Q: What surface does this minibinder cover on its target, the UPF0434 protein SCNRRL3882_5518?

Target: MKPDDPLLKILACPLDKGPLHLLAEEAGQEEALYNPRLRRRYPIVDGIPQLLPSSGEQVPDDEHEELLQRMAP

Starting binder: NKNGLKPKEIRRRIRARVLLFLEVVRYATKISEPRSPEAVEAIESFVRMLVRKFGLESAIKAVEEVLKYQKGLSELDREVAKVMLEILRKMQ

A: It covers a largely hydrophobic patch, made of target P6, L7 and I10 on a helix and L11, A12, I48 and L51 in loops, along with the charged K9, K17 and D46. The binder meets it with its first two helices and the loop between them. All structures and changes in binding described here are computed, not measured.

Q: Binder E41, in helix 2, touches target P6 and forms a salt bridge with target K9. What does E41→D do?

A: Predicted affinity is about unchanged, so the starting design stays. The shorter aspartate still reaches target P6 but loses the salt bridge, which suggests that this charge pair contributes little.

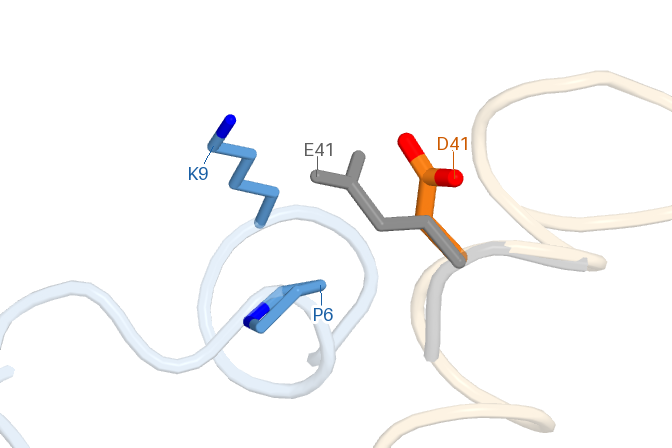
E41→D is shown with the old side chain gray, the new one orange, and target P6 and K9 blue. These views use one predicted model apiece and draw its polar contacts as dashes; only those that persist from model to model count as bonds in the text.

Q: Next door, binder A42 rests against target P6, L7 and I10. What about E41→K + A42→Y?

A: That variant scores far below the start, with no reliable placement on the target. Lysine might repel target K9 and tyrosine might crowd the target helix, but the effects cannot be separated.

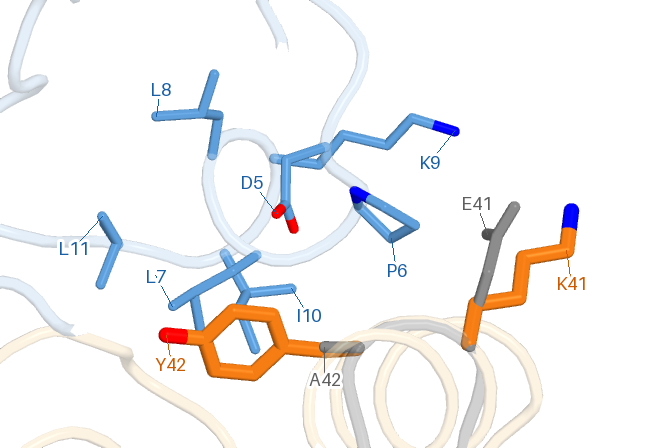
E41→K + A42→Y is overlaid on the earlier pose, near target P6, L7, K9 and I10.

Q: And A42→N alone, facing those same residues?

A: Predicted affinity falls sharply. The binding geometry is uncertain, but a larger, polar amide probably fits poorly among those nonpolar side chains.

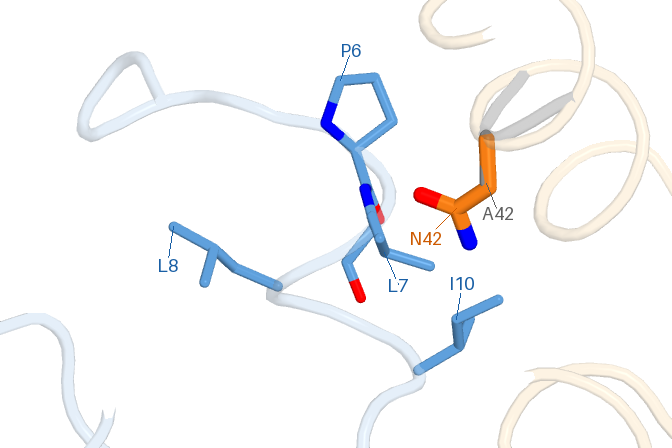
A42→N is overlaid on the earlier pose, beside target P6, L7 and I10.

Q: Binder R17, in helix 1, touches target I48 and forms a salt bridge with target D46, while I31 in the binder loop touches target I10. How does R17→K + I31→L fare?

A: It scores level with the start and is not kept. Lysine preserves the salt bridge and the target I48 contact, and leucine still meets target I10. Similar chemistry seems to do a similar job.

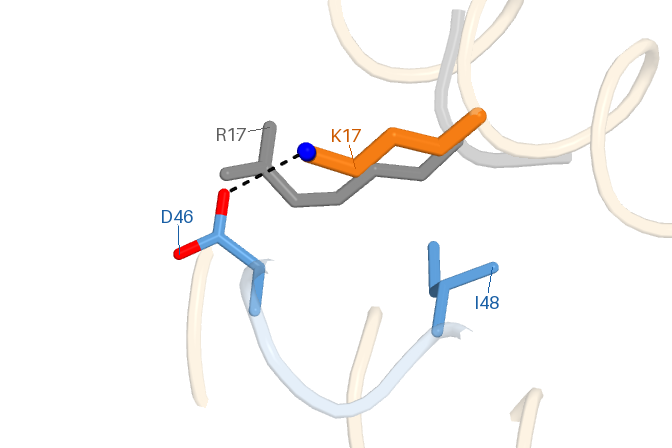
R17→K is shown with target D46 and I48.

Q: Binder K53, in helix 2, also pairs with target D46. What happens with R17→F + A42→L + K53→R?

A: The combination is predicted to destabilize the complex, and no dependable pose emerges. Removing the charge at 17 or enlarging 42 could be responsible, though no mutation is isolated.

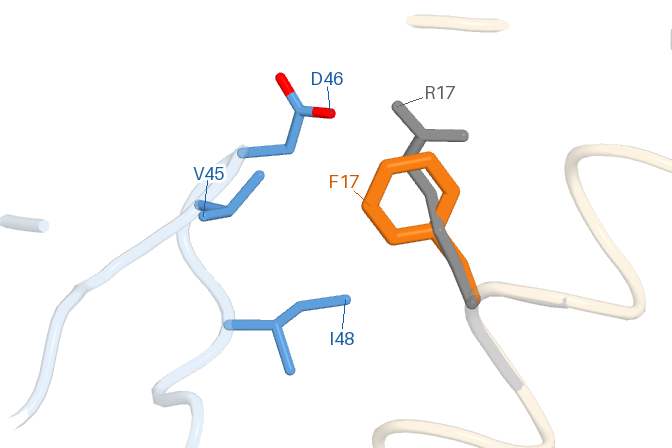
R17→F is overlaid on the earlier pose, near target V45, D46 and I48.

Q: In the binder loop, A28 touches target L51 and shares a backbone hydrogen bond with target A12. What does A28→G do?

A: Predicted affinity rises greatly, making this the best design so far. Glycine keeps the hydrogen bond and gives up target L51. Elsewhere, binder V24, K30 and E38 gain contacts with target P49, K17 and I10 respectively, while K30 loses its backbone bond to target I10 and its contact with target A12. Removing the methyl group may give the loop room or flexibility to settle differently.

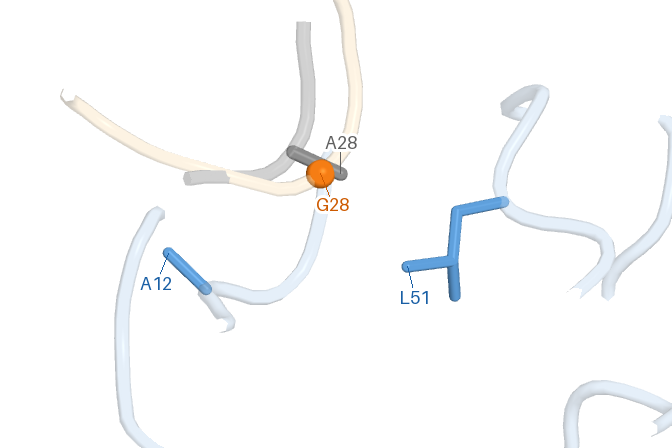
A28→G is shown with target A12 and L51.

Q: With G28 carried forward, what about L20→F + G28→N + E41→M? Binder L20, in helix 1, lies against target I48.

A: It scores far below the best design so far. Its contacts cannot be assigned with confidence. Restoring a side chain at 28 may undo the benefit of glycine, but the other mutations could matter too.

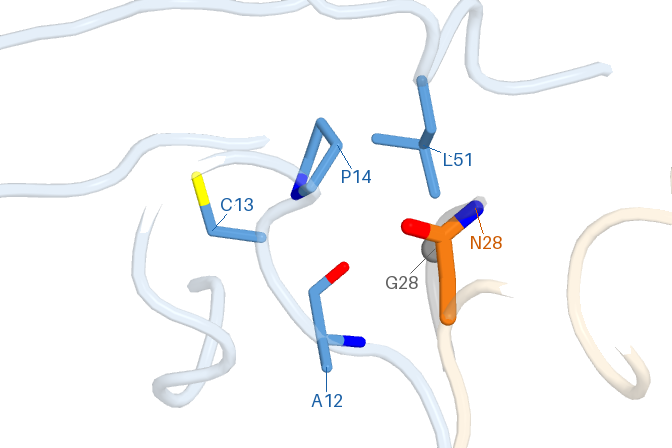
G28→N is shown with target A12, P14 and L51.

Q: Binder F21, I31 and S45 touch target L7, I10 and P6 respectively. What comes of F21→W + I31→F + S45→Y?

A: The modelled interface deteriorates badly. Those contacts persist, with W21 also reaching target I48 and Y45 reaching target D5, but binder F46 loses target I48 and the contacts of binder K30 rearrange. The larger rings may displace existing packing even as they touch new residues.

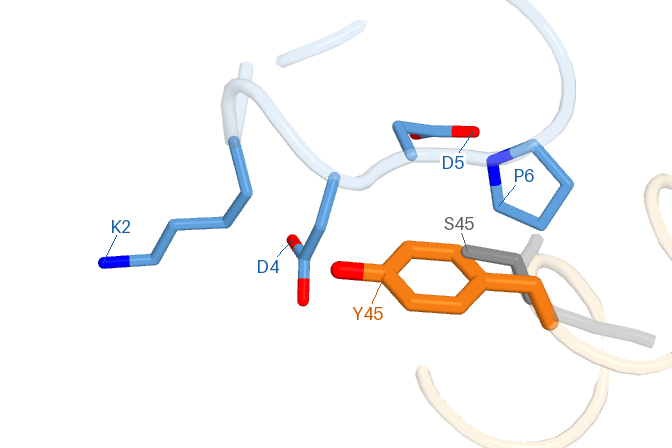
S45→Y is shown with target D4, D5 and P6.

Q: Binder K30 lies against target K17. What if it changes along with the residues facing target I48 and A12, in L20→Y + G28→L + K30→E?

A: Predicted affinity falls steeply, and the binder has no well-defined position. Bulk at 20 and 28 is again a possible cause, as is the charge reversal at 30.

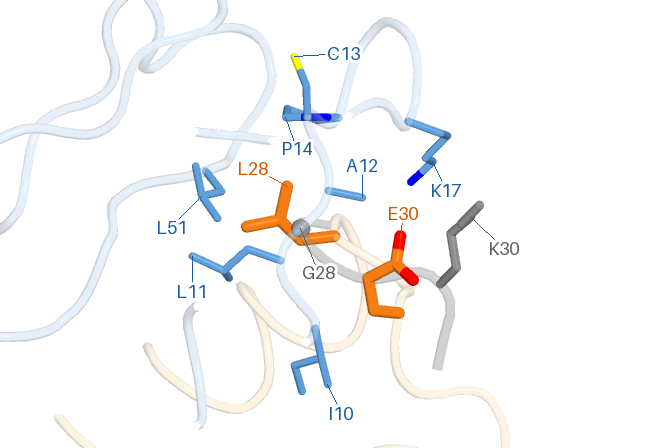
G28→L + K30→E is overlaid on the earlier pose, near target A12, K17 and L51.

Q: T29, in the binder loop, touches target I10 and L11. What does T29→V do?

A: It scores below the best design so far. Valine keeps only target I10, and binder E38 and A42 lose that residue, although binder K30 gains contacts with target I10 and L11. Swapping a hydroxyl for a methyl seems to alter how the loop sits.

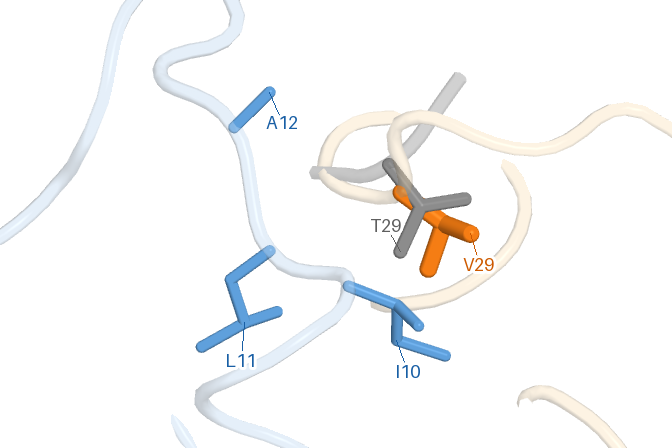
T29→V is shown with target I10, L11 and A12.

Q: What about A42→Y alone, replacing the alanine against target P6, L7 and I10?

A: It is predicted to destabilize the complex severely. Tyrosine reaches target L7, I10, L11 and P49, but binder R17 and L20 lose target I48, and binder F21 loses target L7. The ring probably acts as a wedge that lifts part of helix 1 away.

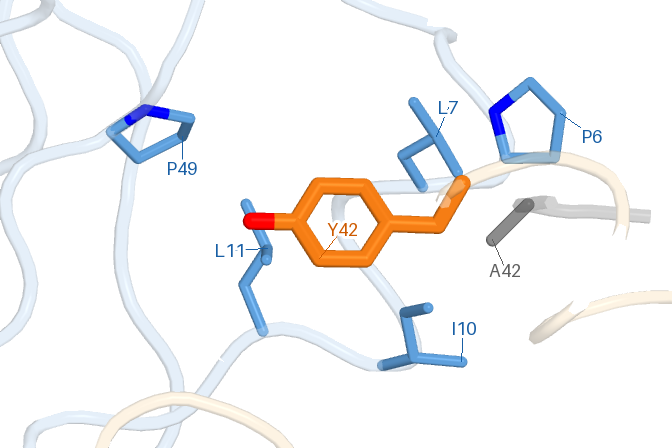
A42→Y is shown with target P6, L7, I10, L11 and P49.

Q: Binder V24, in helix 1, sits against target L7 and P49. How does V24→N fare?

A: The fall in predicted affinity is large. There is no trustworthy pose to inspect, but burying an amide against leucine and proline would likely leave its hydrogen bonds unsatisfied.

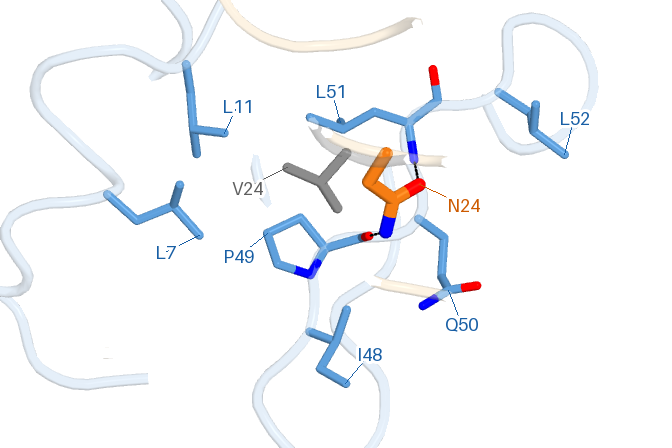
V24→N is overlaid on the earlier pose, near target L7, L11 and P49.

Q: In binder helix 2, A39 has no consistent target contact and S45 touches target P6. What does A39→M + S45→H do?

A: The modelled interface improves, and both mutations are carried forward. Methionine reaches target I10, while histidine meets target D5 as well as P6. Binder K30 trades target K17 for its backbone bond to target I10, binder T29 loses target L11, and binder A42 loses target I10. Broader coverage of the target helix may explain the gain, though neither mutation can be credited alone.

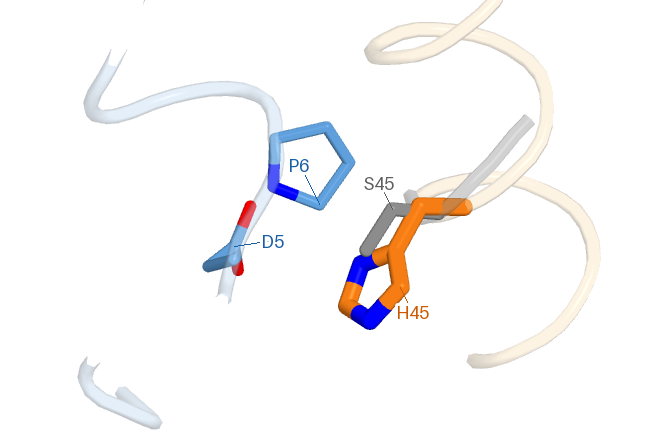
S45→H is shown with target D5 and P6.

Q: Binder K2 makes no lasting target contact, L20 touches target I48, and T29 now touches only target I10. What about K2→N + L20→A + T29→V?

A: This variant scores above the best design so far and replaces it. N2 stays out of the interface, A20 and V29 keep the old contacts, and binder K30 adds a hydrogen bond to the backbone of target K9. Valine may be tolerated now because the target L11 contact is already gone, or another mutation may outweigh its cost. The contacts do not settle which.

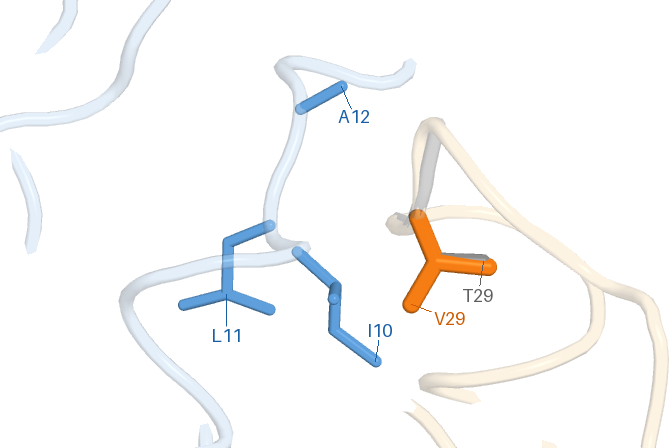
T29→V is shown beside target I10, L11 and A12.

Q: Binder V29 rests on target I10, which binder I31 now only grazes. What happens with V29→W + I31→W?

A: Predicted affinity falls a long way. W29 still meets target I10, but W31 finds no stable partner. Binder Y27 and K30 lose their hydrogen bonds to target K17 and K9 respectively, and binder E38 loses target I10. Such large rings may distort the loop.

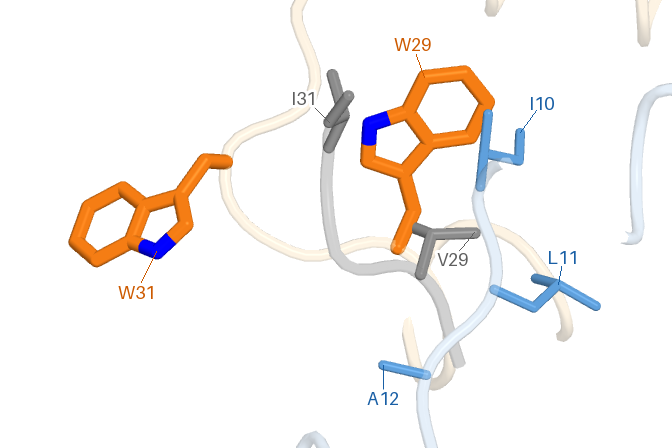
V29→W + I31→W is shown with target I10, L11 and A12.

Q: Binder R17 touches target D46 and I48, holding D46 by a salt bridge and a hydrogen bond to its backbone. What does R17→Y do?

A: The modelled interface deteriorates. Tyrosine touches the same residues but makes neither polar interaction, suggesting that packing alone cannot replace the positive charge.

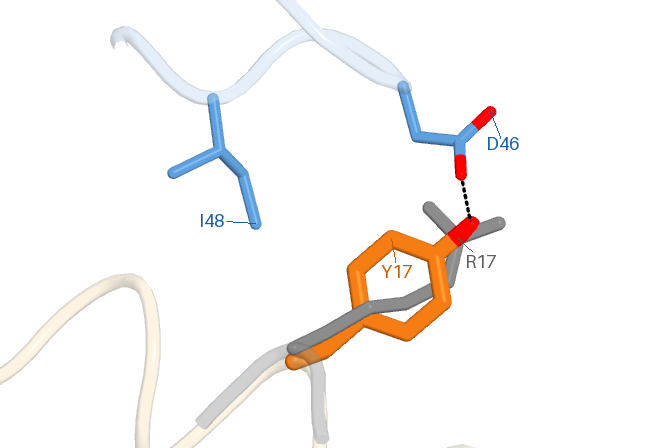
R17→Y is shown with target D46 and I48.

Q: Binder K30 bonds to the backbone of target K9 and I10, M39 touches target I10, and A42 touches target L7. How does K30→D + M39→I + A42→F fare?

A: It scores far below the best design so far, and the binder shifts. D30 keeps only the backbone bond to target I10, I39 scarcely reaches that residue, and F42 adds target P49. Binder K53 gains a salt bridge to target D46, but binder R17 and A20 lose target I48. This resembles the suspected wedging by tyrosine at 42, though the other mutations may contribute.

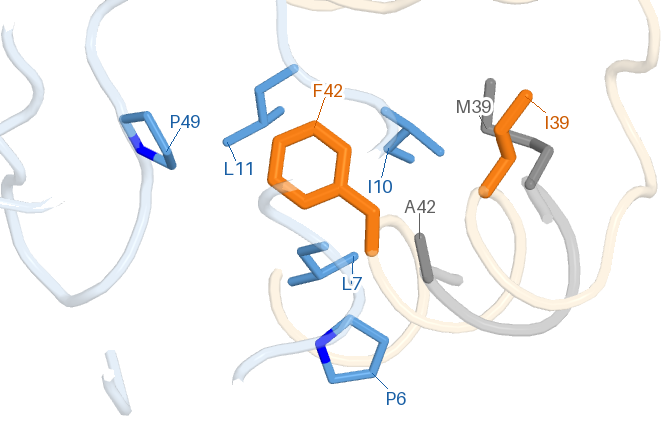
M39→I + A42→F is shown with target L7, I10 and P49.

Q: Which design is best overall?

A: The one carrying K2→N + L20→A + A28→G + T29→V + A39→M + S45→H. It scores far above the start, and its interface is predicted with confidence.

Its sequence: NNNGLKPKEIRRRIRARVLAFLEVVRYGVKISEPRSPEMVEAIEHFVRMLVRKFGLESAIKAVEEVLKYQKGLSELDREVAKVMLEILRKMQ

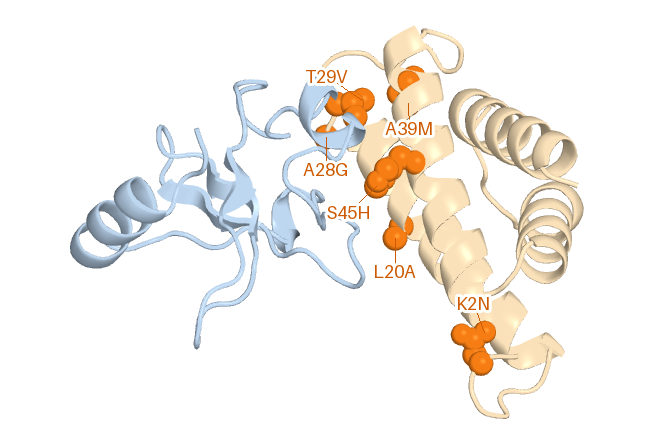
The final complex is shown with the target pale blue, the binder pale orange, and side chains that differ from the start as orange spheres.

Q: What does this target want from a binder?

A: The predictions favor a loop that hydrogen-bonds to the target backbone, through binder G28 to target A12 and binder K30 to target K9 and I10. Glycine at 28 is the only gain traced to a single mutation.

In helix 1, they favor a positive side chain at binder position 17 for target D46 and a nonpolar one at 24 for target L7 and P49. Binder F21 also covers target L7, while binder A20 and F46 cover target I48.

In helix 2, they favor keeping alanine at 42, since every variant replacing it scores lower. Binder M39 and H45 are favored as a pair, with methionine against target I10 and histidine touching target P6 and hydrogen-bonding to target D5. The salt bridge from binder E41 appears dispensable.

They disfavor asparagine at binder position 24 or 42, bulk at 42, and an aromatic replacement at 17. On the weaker evidence of combined mutations, they also disfavor larger side chains at 28 and big rings at 20, 29 and 31.